Reading a minibinder interface on a diguanylate cyclase

The starting design is a 69-residue helical minibinder that lays its first two helices across a diguanylate cyclase from Telmatospirillum siberiense. Structures and outcomes here are computed, not measured: each binding label rests on the interface score of a predicted structure.

Target sequence (possibly one domain): MKINEDGVAILFIDLDNFKQVNDTHGPEKRDEILRSVGKILRSILRDKDVAGRMGGDEFVICVSARREVIQKTAMSIAQRIITGTNGVGYGIGCSIGIALITSPQDTIASTIKCADAAMYEAKKLGKNRFILFGTSN

Starting design: DEDKEARAAFFKAAKAIEEYLARQGSSSREEAVELFKELLRILQEEFEKGNFPNSALIKKRREYSALLQ

Predicted complex (target, then binder):
């Protein structure tokens, strides 16, 4: 257990325009895009960061870093993911919600819900962006 | 609707981790994070196999629920 990495962030990711690709190009292209996104995530994430596909076009990432830099680290990772997914083609991008575990009352479950809410806000504001939960609406 | 089921199962699994640790009396955030990372690794393994995550999520939630009993 590494005490100096007590900062934790959860990123909730939804691929933009993914349904349109399936409707236009079919399920084989859909799967190819998902594999490309998986490669992008592996190239950006560090060994201690973990990503999982939750289903459909949604991914969740758990990022650990020192408390002092966890926010900056999570935002940098989110921006690199956005930049990477813009390179996939077919109009694909992503909307990302970021939430930090900041207080003793925060749980994994509550933080996931906050990241999910921030992701939804990113979609409402025009997609292809990240929102950090709690930074004003 | 398999995507809706996977999403629901994911949130339930995350909640089960929380409930398990709460019953232990003084849950460590580090322990919760490590259990959550394990859950994500399982989802990543299913993704790399080309599988939907539903069965793995349900199984993991049941495992945490069994630990509560």
């Amino acid at each position: 257990m590494k005490i100096n990495e007590d900062g934790v962030a959860i990123l909730f990711i939804d691929l933009d325009n993914f349904k349109q690709v399936n409707d236009t190009h079919g399920p084989e292209k859909r799967d190819e895009i998902l594999r490309s996104v998986g490669k992008i995530l592996r190239s950006i994430l560090r060994d201690k960061d973990v990503a999982g596909r939750m289903g459909g076009d949604e991914f969740v990432i758990c990022v650990s870093a020192r408390r002092e830099v966890i926010q900056k680290t999570a935002m940098s990772i989110a921006q690199r993911i956005i930049t990477g997914t813009n390179g996939v083609g077919y109009g694909i991008g992503c909307s990302i919600g970021i939430a930090l575990i900041t207080s003793p009352q925060d749980t994994i479950a509550s933080t996931i819900k906050c990241a999910d809410a921030a992701m939804y806000e990113a979609k409402k504001l025009g997609k292809n962006r990240f929102i950090l939960f709690g930074t004003s609406n | 609707d398999e995507d809706k089921e996977a999403r629901a199962a994911f949130f339930k699994a995350a909640k089960a981790i929380e409930e398990y640790l709460a019953r232990q009396g003084s849950s460590s955030r580090e322990e919760a994070v490590e259990l959550f990372k394990e859950l994500l690794r399982i989802l990543q393994e299913e993704f790399e196999k080309g599988n939907f995550p539903n069965s793995a999520l349900i199984k993991k939630r049941r495992e945490y629920s069994a630990l509560l009993q």

On binder helix 1, F10 and F11 pack around target I112, while R7 forms salt bridges with target E58 and D116. On helix 2, F36 and L40 cover a hydrophobic surface including target I10, V50, V60 and C62, and F47 meets target L34, G38, R53 and F59. All mutations are in the binder, and each design is built on and compared with the running best, initially this one.

What happens with E30P and L40F in helix 2?

Result: A large predicted loss. F40 keeps leucine's partners and adds target I112, but binder F36 loses target I10 and C62, suggesting crowding. Position 30 has no stable contact either way, though proline could disturb the helix.

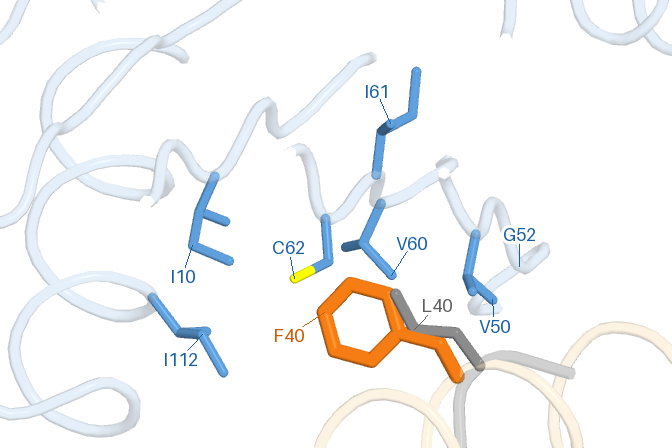
L40F near target V50, V60, C62 and I112, with the old side chain gray, the new one orange and target residues blue. The close-ups each come from a single predicted structure, whose polar contacts are dashed; a bond that most other predictions lack is treated as absent in the text.

How do E18L in helix 1 and L43E in helix 2 fare?

Result: The design is far inferior by the score. L18 packs against target T107 and A109 but cannot keep glutamate's hydrogen bond to T107. E43 gives up leucine's contact with target G52 and only grazes target R53. Either change could be responsible.

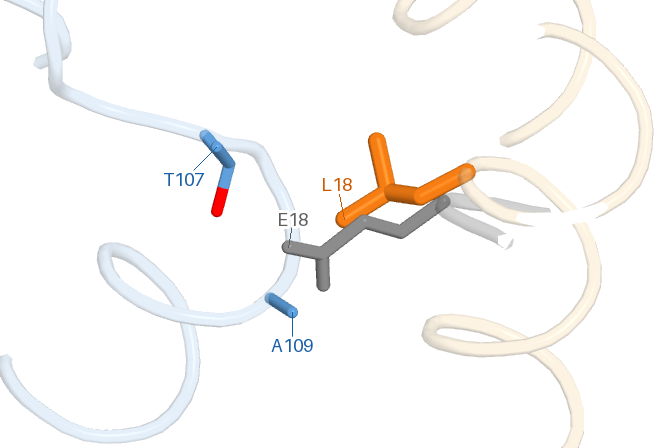
E18L beside target T107 and A109.

What follows from K37T and F47Y, both in helix 2?

Result: The predicted loss is large. T37 still meets target V50 and C62 but lacks lysine's hydrogen bonds to target S64 and the K48 backbone. Y47 hydrogen-bonds to target R53 while leaving L34, G38 and F59, so its hydroxyl may suit that nonpolar site poorly.

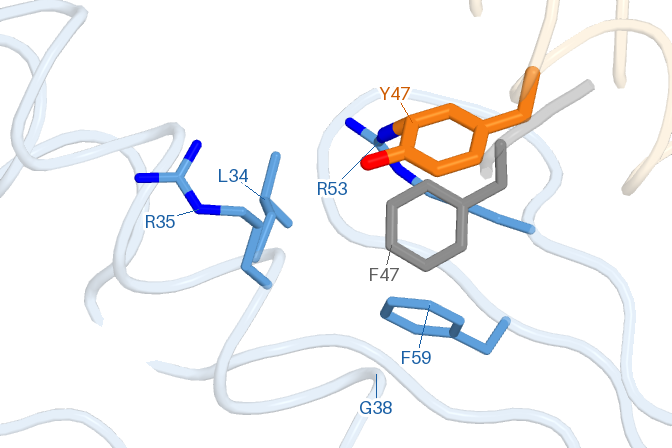
F47Y among target L34, G38, R53 and F59.

What about F36H with L40M?

Result: This pair is far inferior by the score. The model cannot place the binder reliably, so the new contacts are unknown. Both original residues cover the central hydrophobic surface, where a polar histidine and a flexible methionine plausibly fit less well.

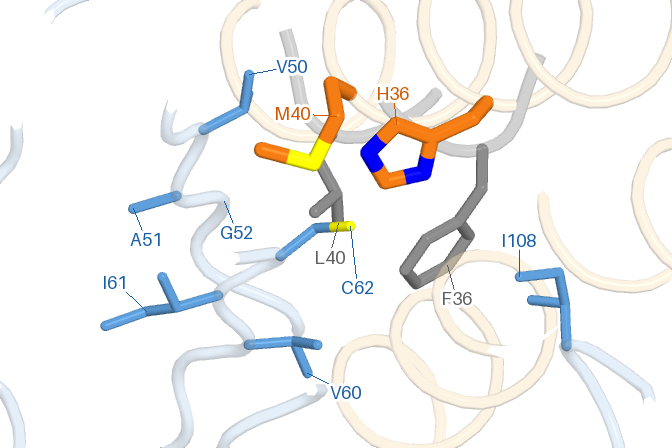
F36H and L40M laid onto the earlier pose, near target V50, V60, C62 and I108.

How do F36M and E48K in helix 2 compare?

Result: They bring a large predicted loss. M36 retains target I108 and I112 but misses I10 and C62, which the ring reaches. K48 loses glutamate's salt bridge and carries the same charge as its former partner, target R42.

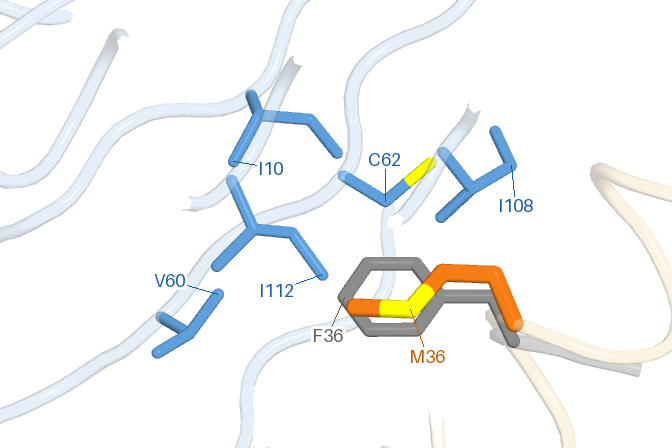
F36M near target I10, C62, I108 and I112.

What do D3N in helix 1 and F36Y do?

Result: By the score, the design is far inferior. N3 preserves the hydrogen bond to the target G56 backbone. Y36 gains target A109 but loses I10 and C62, making its polar hydroxyl the likelier culprit, though neither mutation is tested alone.

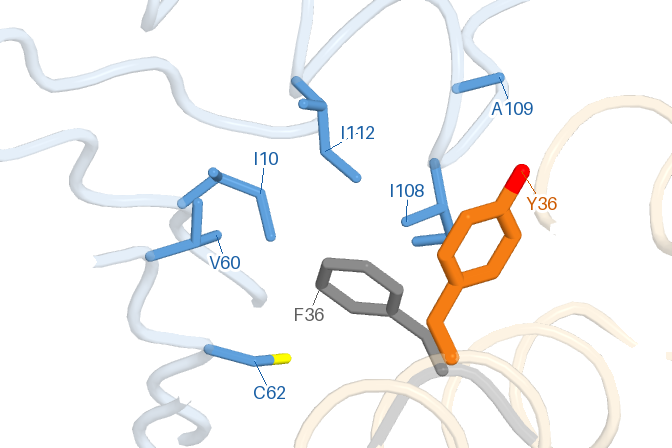
F36Y near target I10, C62, A109 and I112.

How about K15E in helix 1 with F52L in the loop after helix 2?

Result: A predicted gain, and both mutations enter the running best. K15 only brushes target A109, whereas E15 forms a salt bridge with target K113. F52 lightly touches target R30 and R53, and L52 has no stable partner. Charge pairing is a plausible reason, but the effects are not separated.

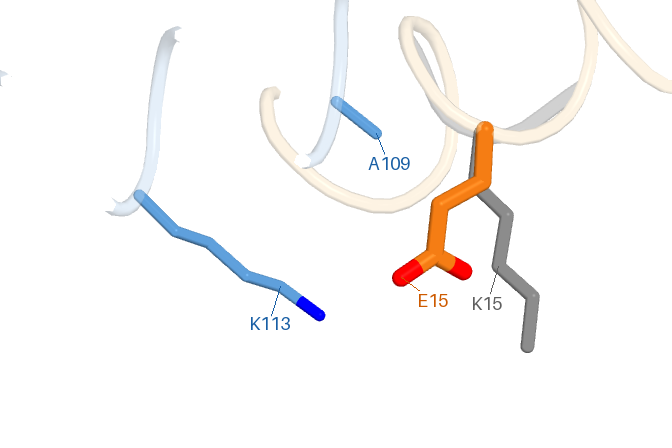
K15E beside target A109 and K113.

What happens when F36Y is paired with L43E?

Result: The design is inferior by the score. Y36 again misses target I10 and C62, and E43 replaces packing on target G52 and R53 with a glancing touch on R53. New hydrogen bonds from binder L52, N54 and R61 to the target backbone evidently do not compensate.

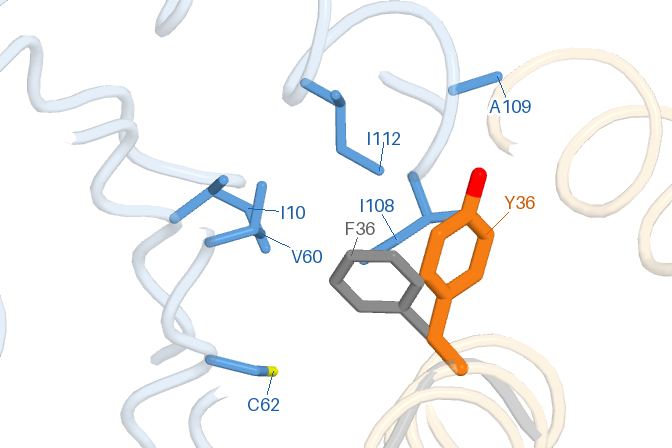
F36Y with target I10, C62, I108 and I112.

How do F10Y in helix 1 and F47Y fare?

Result: The prediction shows a large loss. Y10 keeps target M54, V60 and I112, while Y47 holds only target R53, dropping L34 and F59. The repeated pattern points toward position 47, although a hydroxyl at 10 may also cost something.

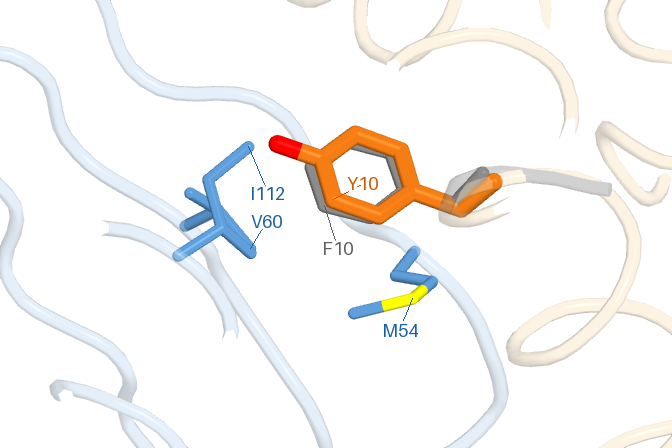
F10Y against target M54, V60 and I112.

What comes of A6N and E15D in helix 1?

Result: A predicted loss follows. Position 6 only skims target M54 before, and M54 and G55 after. D15 keeps the negative charge but loses the salt bridge to target K113, probably because it is shorter. Both new residues also favor helices less.

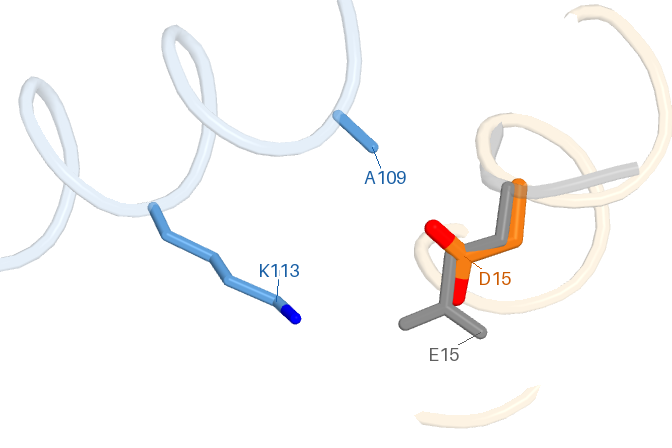
E15D beside target A109 and K113.

What about E15W with R29Y in helix 2?

Result: This design is inferior by the score. W15 trades the salt bridge for faint contact with target A109 and K113. Y29 keeps target I101 and adds M1, but forfeits arginine's hydrogen bonds to the backbone of target S103, P104 and D106.

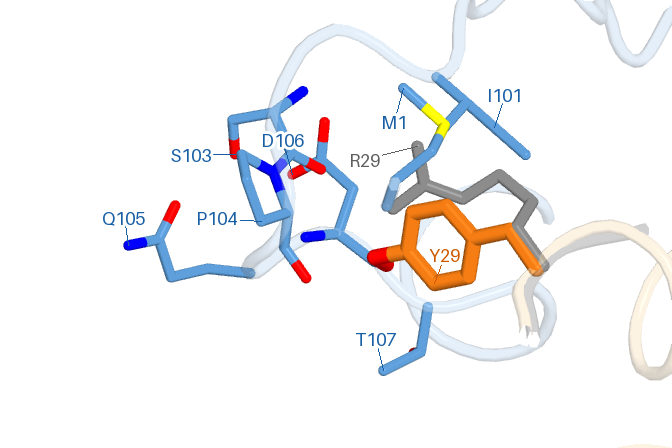
R29Y near target M1, I101, S103, P104 and D106.

How does R29Y do alongside Q44P in helix 2?

Result: The outcome is a large predicted loss. Y29 packs on target V8 and I101 and bonds to the V8 backbone, again giving up arginine's bonds. P44 loses glutamine's light contacts around target G52, and a mid-helix proline probably distorts this binding helix.

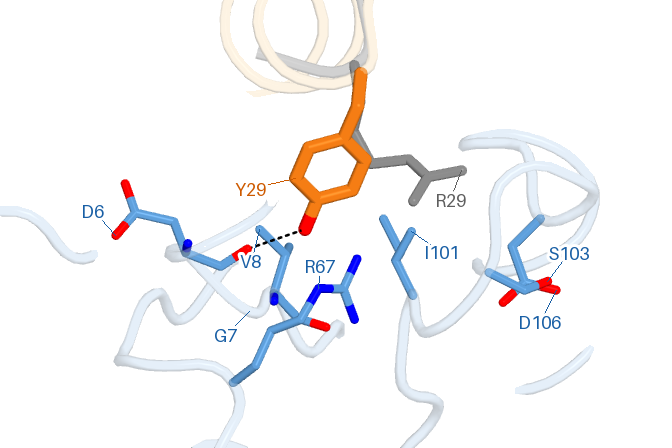
R29Y near target V8, I101, S103 and D106.

What do F11L and K37Y bring?

Result: The pair proves far inferior by the score. F11 packs on target F12, I112, K113 and D116, whereas the smaller L11 scarcely reaches I112. Y37, like threonine earlier, retains target V50 and C62 without lysine's hydrogen bonds.

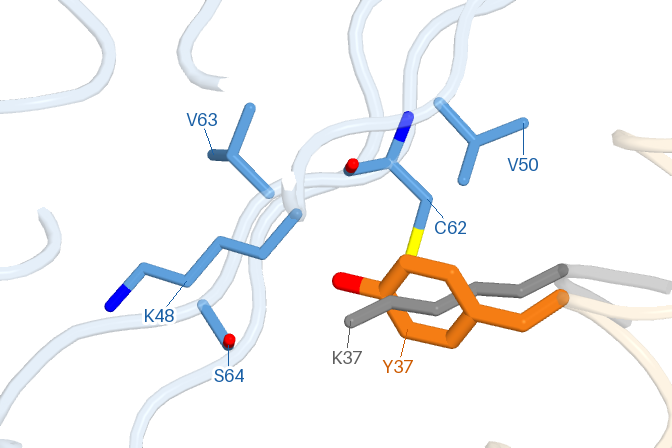
K37Y near target K48, V50, C62 and S64.

What happens with R29I and Q44R?

Result: This design is superior by the score and becomes the running best. I29 exchanges hydrogen bonds to the target backbone for packing on target I3, I101, P104 and T107. Its compact, branched shape may fit there better than tyrosine's ring. R44, like glutamine, stays in light contact around target G52, but its contribution cannot be excluded.

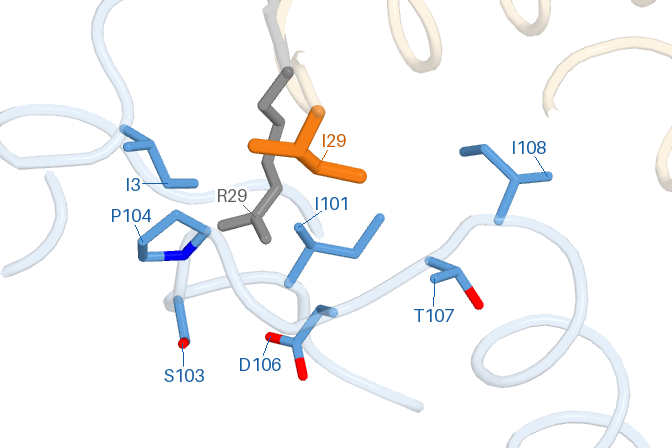
R29I among target I3, I101, P104 and T107.

How do D3E and R61S in helix 3 compare?

Result: The score is essentially unchanged, and neither mutation is kept. E3 still touches target G56 but loses the hydrogen bond to its backbone, which therefore seems dispensable. Position 61 has no lasting contact before or after.

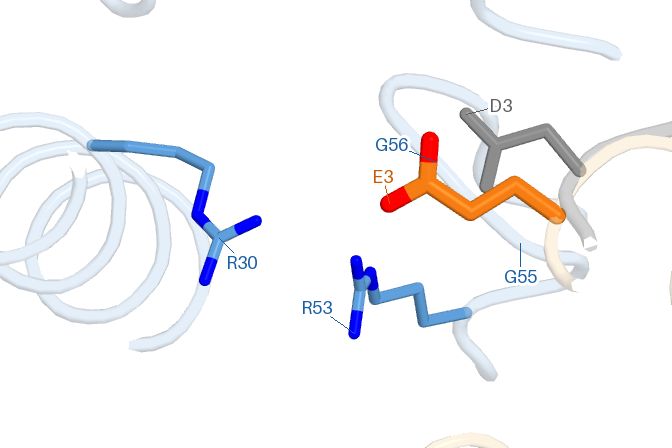
D3E near target G55 and G56.

What follows from F11W and F36M?

Result: There is a predicted loss. W11 keeps target I112 and D116 and adds K113, but leaves F12 and M54. M36 once more misses target I10 and C62. Both sites seem to prefer phenylalanine's shape.

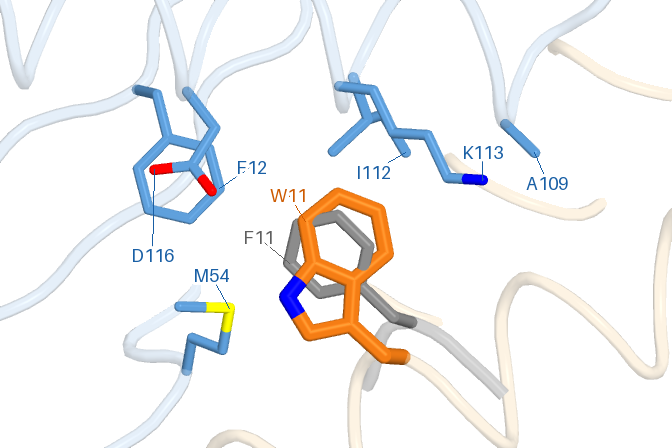
F11W near target F12, M54, I112, K113 and D116.

What about P53S in the loop, together with R61S?

Result: A predicted gain, so both are carried forward. P53 grazes target R53, M54 and G55, S53 grazes only R53, and position 61 remains without a stable partner. These contacts do not explain the gain. A more flexible loop might help, since binder L52 now packs on target D31.

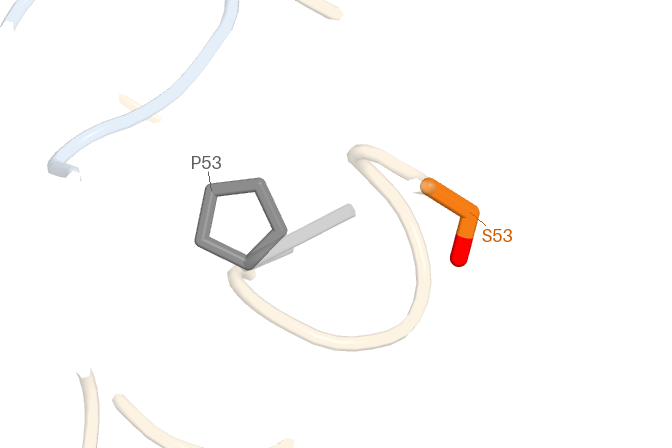
P53S with the old binder laid onto the new pose, and no target residue close enough to draw.

This last design is the overall best, far superior to the start by the score, with a confidently predicted interface. It carries K15E, R29I, Q44R, F52L, P53S and R61S.

Final design: DEDKEARAAFFKAAEAIEEYLARQGSSSIEEAVELFKELLRILREEFEKGNLSNSALIKKSREYSALLQ

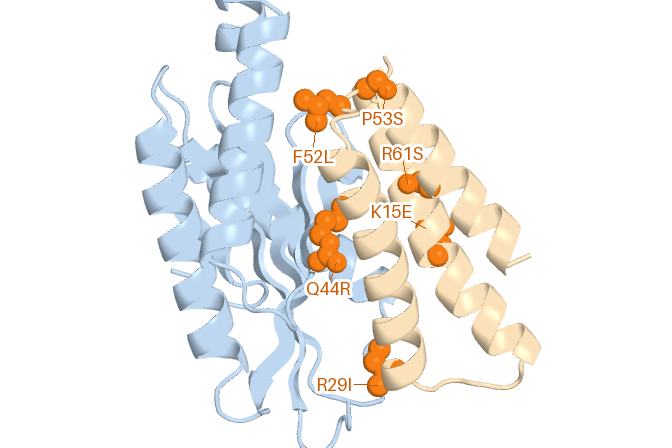
The whole final complex, with the target pale blue, the binder pale orange and side chains that differ from the start as orange spheres.

For this target, the predictions favor a hydrophobic core: binder F10 and F11 around target M54, F36 on target I10, I108 and I112, L40 on target V50, V60 and C62, and F47 on target L34 and F59. At the edges, they favor isoleucine at 29 near target I101, and the final loop rests L52 against target L34 and R35.

Polar support comes from binder R7 pairing with target E58 and D116, E18 bonding to the target backbone at I108 and A109, and K37 reaching target S64. Glutamate appears preferable at 15, although its bridge to target K113 is not among the final model's main contacts.

Because mutations come in pairs, individual blame remains an inference. Still, the predictions argue against tyrosine at 36 or 47, other replacements of the core residues, glutamate at 43, lysine at 48 and proline within helix 2.